Mutating a minibinder against a Domibacillus DUF3942 protein

The binder covered a mostly helical surface of a DUF3942 domain-containing protein from Domibacillus, where leucine and methionine side chains lie among polar and charged ones. It was 75 residues long and met this surface with its first and third helices. Every structure here, and every gain or loss in binding, was computed rather than measured.

Target sequence: MEEWKSLLVERVSNIITSKRTTNFEEAALLFEMRFNMLTTEIVEKDASVIKIDRYDGKGASFSILHYQLDLLKTDKAIEVRIGTESNLETIAEVRFENGFAVVEVNTVNKKHYLSEKSIDALFKKAFSVLTKE

Starting binder: DEEREEDREVRRLARIAFRILDRAYRAGTPLSDDDERRIYHLKRRIRDILYSNGNYRLFRFIRFLFLYQYDRVNR

Each trial mutated the current lead, the best design so far, and was compared with it. Residues belong to the binder unless marked as the target's.

Trial 1. Introducing Arg26Val/Arg57His lowered the predicted affinity. Arg26, on helix 1, had hydrogen-bonded to the backbone of target Met37, while Arg57, on helix 3, had hydrogen-bonded to target Thr22 and formed a salt bridge with target Glu26. The variant could not be placed reliably, but valine's side chain cannot hydrogen-bond, and histidine is shorter than arginine and mostly uncharged.

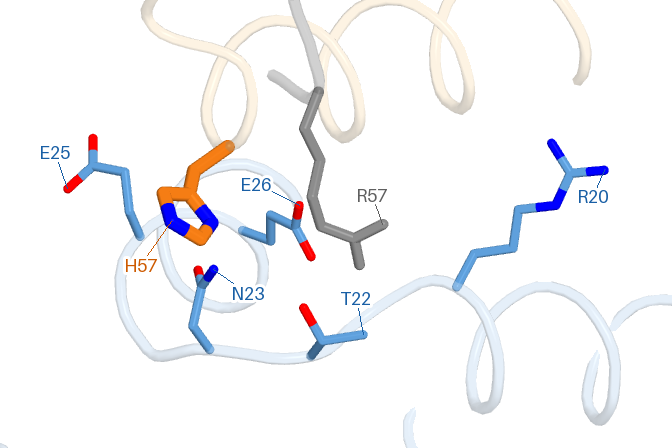
Arg57His, overlaid on the lead's pose near target Thr22 and Glu26, with the old side chain gray, the new one orange and target residues blue. Throughout, dashed lines are the polar contacts of just the one model drawn; the description keeps to bonds found in a majority of the models.

Trial 2. For Arg19Ser/Phe64Asn, the prediction was weaker binding. Arg19 had rested against target Val43, and Phe64 against target Ile16, Thr17 and Arg20. Smaller polar replacements probably covered less of these surfaces, although no dependable binding arrangement emerged to show it.

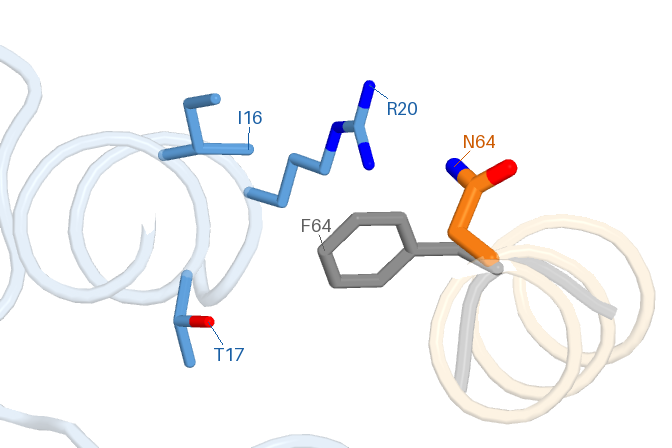
Phe64Asn beside target Ile16, Thr17 and Arg20.

Trial 3. Arg15Glu/Phe18Arg came out a loser for predicted binding. Arg15 had lain against target Asn36, and Phe18 against target Met33 and Met37. The variant's placement was uncertain, but putting a charge where an aromatic ring had met methionines was a plausible cost.

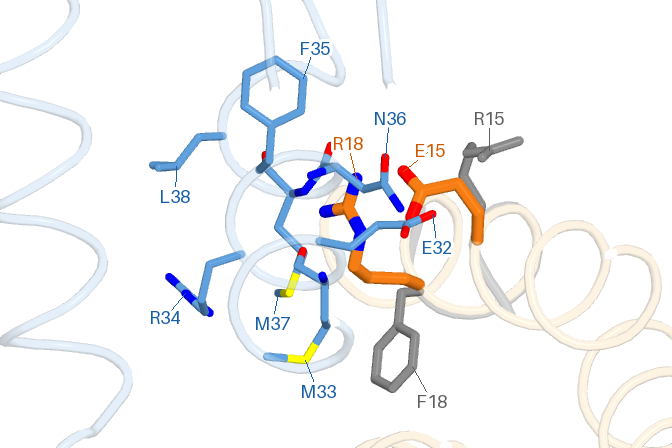
Arg15Glu/Phe18Arg, overlaid on the lead's pose near target Met33, Asn36 and Met37.

Trial 4. With Arg26Tyr/Phe64Thr introduced, binding was expected to weaken. The mutations removed the arginine that bonded to the backbone of target Met37 and the ring that covered target Ile16, Thr17 and Arg20. Either loss could have mattered, and the new contacts could not be established.

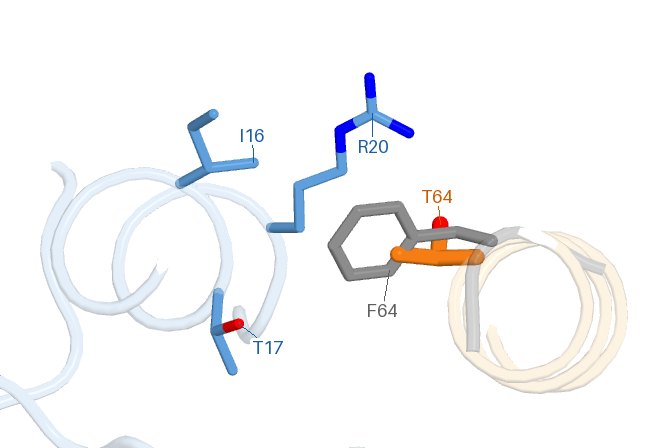
Phe64Thr, overlaid on the lead's pose near target Ile16, Thr17 and Arg20.

Trial 5. Arg11Glu/Arg19Tyr/Asp22Phe/Arg23Asn was computed to be unfavorable for binding. Arg11 and Arg23 had formed salt bridges with target Glu32 and Glu44, respectively, Asp22 had hydrogen-bonded to target Thr40, and Arg19 had touched target Val43. Glu11 might have suited target Arg54 while repelling target Glu32, but the modelled complex was too uncertain to tell. The starting design remained the current lead.

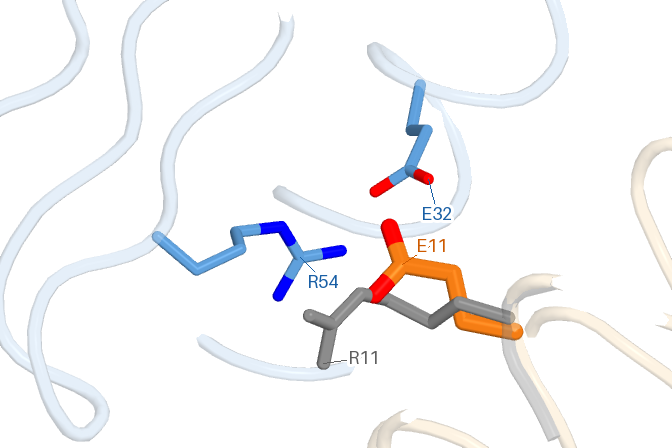
Arg11Glu, overlaid on the lead's pose near target Glu32 and Arg54.

Trial 6. Introducing Arg15Ala/Asp22Gly greatly raised the predicted affinity, and this variant became the current lead. Arg15 had contacted target Asn36, and Asp22 target Met37 and Thr40, whereas their replacements only grazed the surface. Elsewhere, Arg11 and Leu58 gained packing against target Leu29, and Arg26 a hydrogen bond to target Thr40. Trimming side chains may have let helix 1 seat better, though neither mutation could be credited alone.

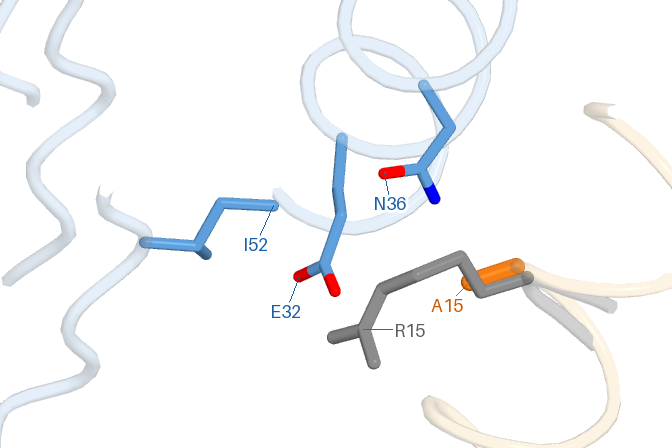
Arg15Ala beside target Glu32, Asn36 and Ile52.

Trial 7. For Glu3Arg/Ile39Val/Leu65Val/Asn74Gln, predicted binding fell below that of the current lead. Of these positions, only 65 consistently touched the target, and valine there kept the contact with target Leu30 while adding target Met33. That methionine also gained Ile62 as a partner but lost Ala14. These exchanges did not clearly explain the decline.

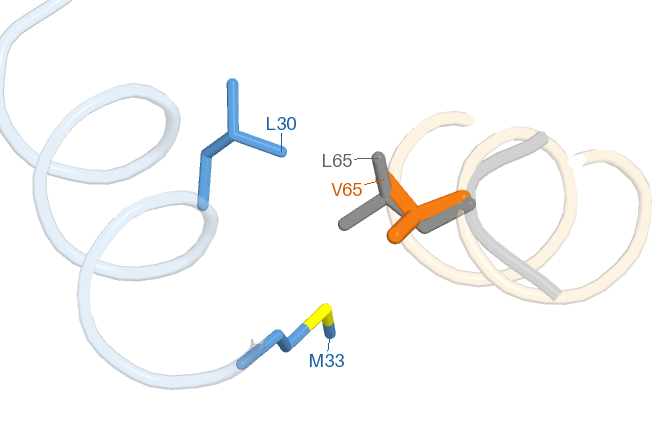
Leu65Val beside target Leu30 and Met33.

Trial 8. Arg19Ser/Leu65Trp was a heavy loser for predicted binding. In the current lead, Arg19 hydrogen-bonded to target Asn36 and Thr39 and lay along target Thr40 and Val43, while Leu65 met target Leu30. Serine lacks that reach, and tryptophan may have crowded the interface, but no trustworthy geometry was available to check.

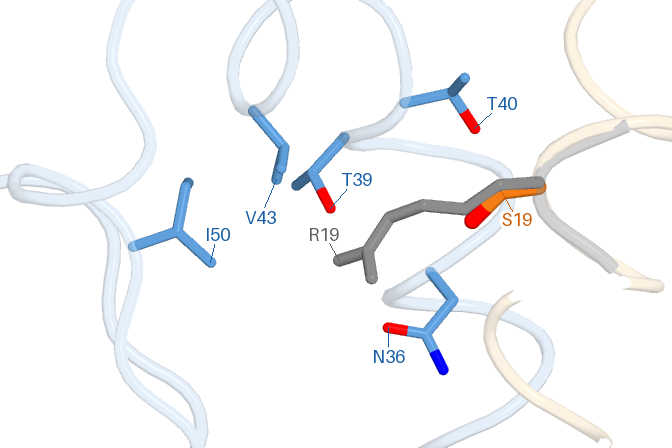
Arg19Ser beside target Asn36, Thr39, Thr40 and Val43.

Trial 9. With Glu6Leu/Tyr68Arg introduced, binding was expected to improve, and both mutations were carried forward. Tyr68 had packed against target Ser13 and Glu116. Arg68 hydrogen-bonded to target Thr17 and the backbone of target Ser13, and formed a salt bridge with target Glu116, although Arg26 lost its bond to target Thr40. Position 6 made no lasting contact, so arginine was the likelier contributor, though it was not tested alone.

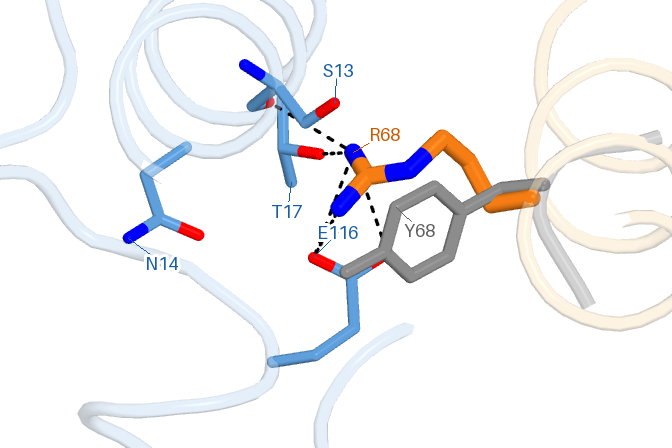
Tyr68Arg beside target Ser13, Thr17 and Glu116.

Trial 10. Ala15Arg/Arg68Tyr was computed to be strongly unfavorable for binding. Restoring these starting residues removed the hydrogen bonds and salt bridge at position 68, and Arg11 lost touch with target Leu29. Arg15 regained target Asn36 and Arg57 packed against target Thr22, a reminder that added contacts need not mean a better design.

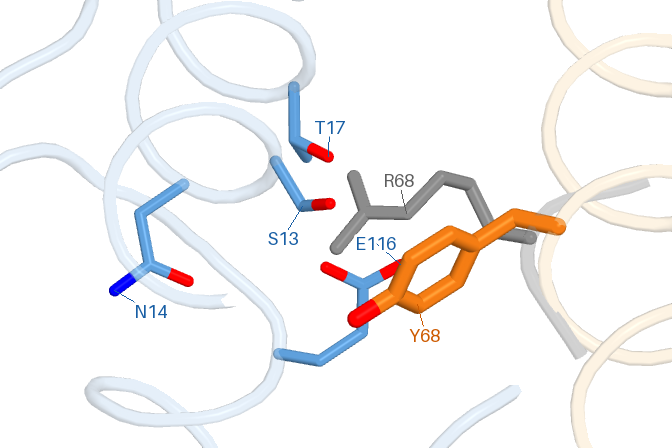
Arg68Tyr beside target Ser13, Thr17 and Glu116.

Trial 11. Introducing Arg19Gln/Leu21Phe/Tyr25Glu/Gln69Asn raised the predicted affinity, and all four mutations joined the current lead. Where Tyr25 had lacked a stable partner, Glu25 formed a salt bridge with target Arg34, a plausible source of the gain. Gln19 still lay against target Asn36 and Thr40, and Asn69 against target Met37, but both lost their predecessors' hydrogen bonds. Phe21, like the leucine before it, only brushed target Met37.

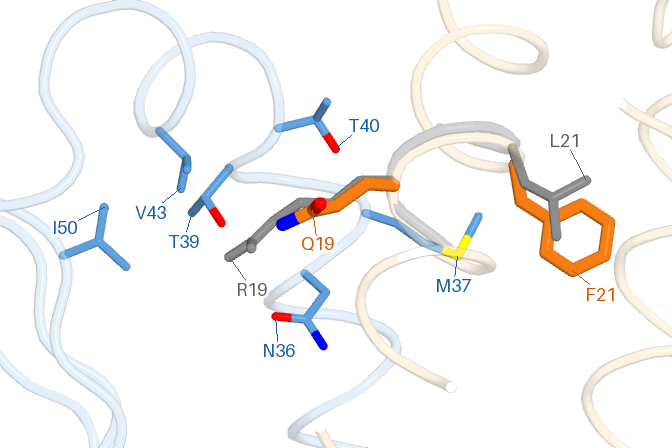
Arg19Gln/Leu21Phe beside target Asn36, Met37, Thr40 and Val43.

Trial 12. For Glu5Arg/Ala14Val, the prediction was weaker binding. Position 5 stayed out of regular contact. Ala14 had fitted against target Met33, whereas Val14 merely skimmed target Leu29. Arg11 lost target Leu29 and its salt bridge with target Glu32, and Phe18 lost target Met37, suggesting that the branched valine disturbed the seating of helix 1.

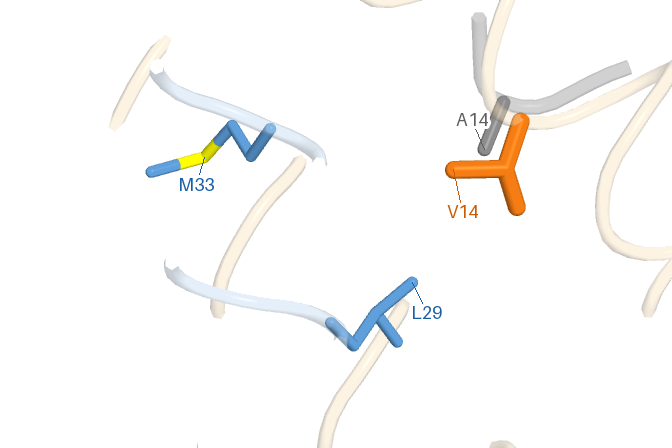
Ala14Val beside target Leu29 and Met33.

Trial 13. Leu58Ser/Phe61Ala lost by a wide margin in predicted binding. Both original residues had covered target Leu29, and Phe61 had also reached target Arg20, Thr21 and Glu26. Neither replacement held any contact, and Arg68 lost its bond to target Thr17. Together, the mutations probably removed a hydrophobic anchor of helix 3.

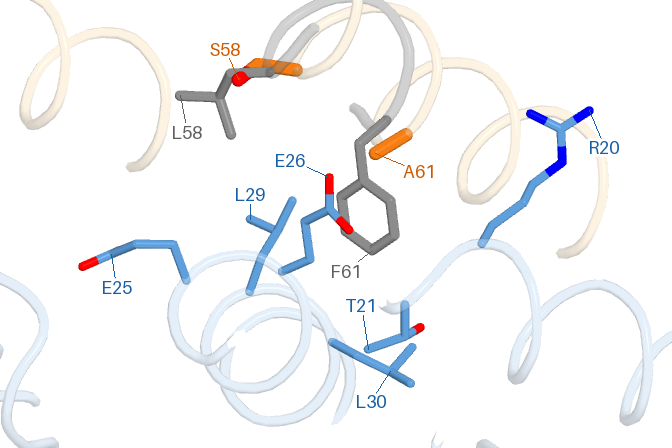
Leu58Ser/Phe61Ala beside target Arg20, Thr21, Glu26 and Leu29.

Trial 14. With Asp1Ser/Arg4Glu/Glu25Ser/Phe61Leu introduced, binding was expected to weaken. Glu4 put a like charge beside target Asp56 in place of a salt bridge, and Ser25 gave up the bridge to target Arg34. Leu61 kept target Arg20 and Glu26 but no longer reached target Thr21 or Leu29. Position 1 had no regular partner, but any of the other changes could have contributed.

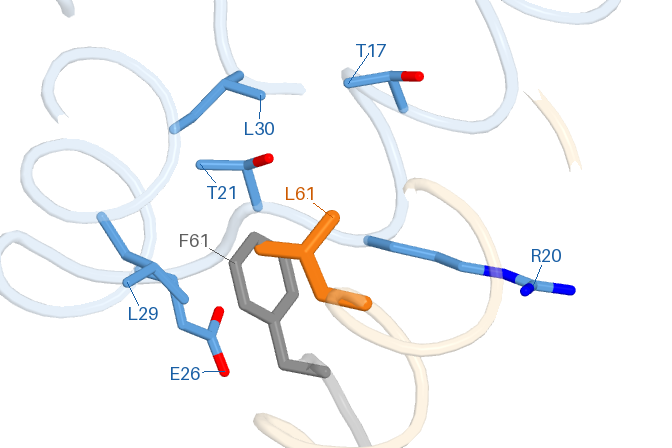
Phe61Leu beside target Arg20, Thr21, Glu26 and Leu29.

Trial 15. Arg26Ser/Phe61Leu was computed to be unfavorable for binding. Ser26 lost the salt bridge that Arg26 had by then formed with target Glu41, and Leu61 again fell short of target Thr21 and Leu29. A new hydrogen bond from Asn69 to target Glu116 apparently did not compensate.

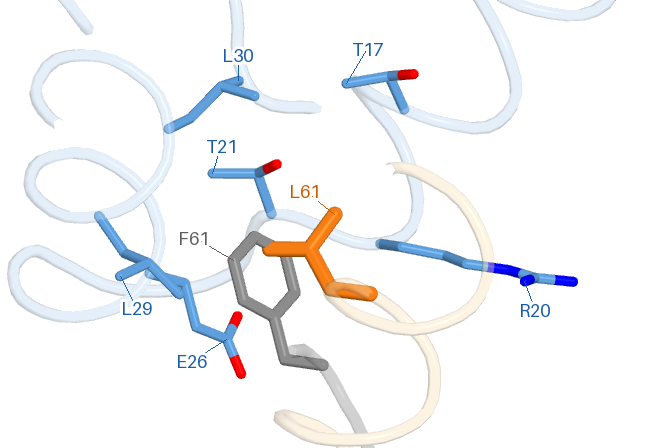
Phe61Leu among target Thr17, Arg20, Thr21, Glu26, Leu29 and Leu30.

Trial 16. Introducing Phe18Val/Gly22Leu sharply lowered the predicted affinity. Phe18 had spanned target Met33 and Met37, with Gly22 just touching the latter. The variant found no convincing placement, but valine may have left a gap while leucine added bulk where the helices sat close.

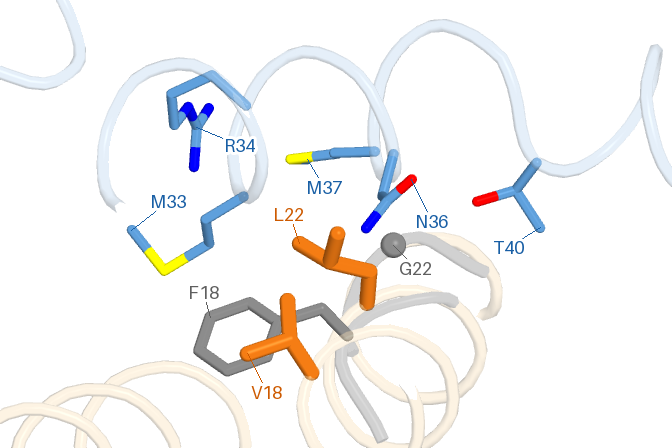
Phe18Val/Gly22Leu beside target Met33, Met37 and Thr40.

The best design came from trial 11 and carried Glu6Leu/Arg15Ala/Arg19Gln/Leu21Phe/Asp22Gly/Tyr25Glu/Tyr68Arg/Gln69Asn. It was predicted to bind far better than the starting design, through a confidently modelled interface.

Final binder: DEERELDREVRRLAAIAFQIFGRAERAGTPLSDDDERRIYHLKRRIRDILYSNGNYRLFRFIRFLFLRNYDRVNR

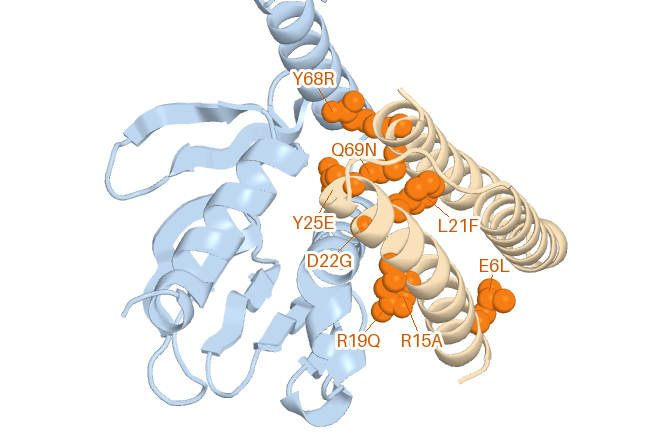
The final complex, with the target pale blue, the binder pale orange and side chains that differ from the start as orange spheres.

Against this target, the predictions favored a hydrophobic center: Phe18 on target Met33 and Met37, Leu58, Phe61 and Ile62 around target Leu29, Leu65 on target Leu30, and Phe64 by target Ile16. They also favored small residues at positions 14, 15 and 22, which probably let helix 1 lie close.

Around that center, they favored complementary charges: arginines at 4, 11, 23, 26, 57 and 68 facing target Asp56, Glu32, Glu44, Glu41, Glu26 and Glu116, respectively, and Glu25 facing target Arg34. They argued against shrinking the interface phenylalanines, enlarging the small residues, resizing Leu65 or breaking those charge pairs. Because mutations always came in groups, each single-position preference remains an inference.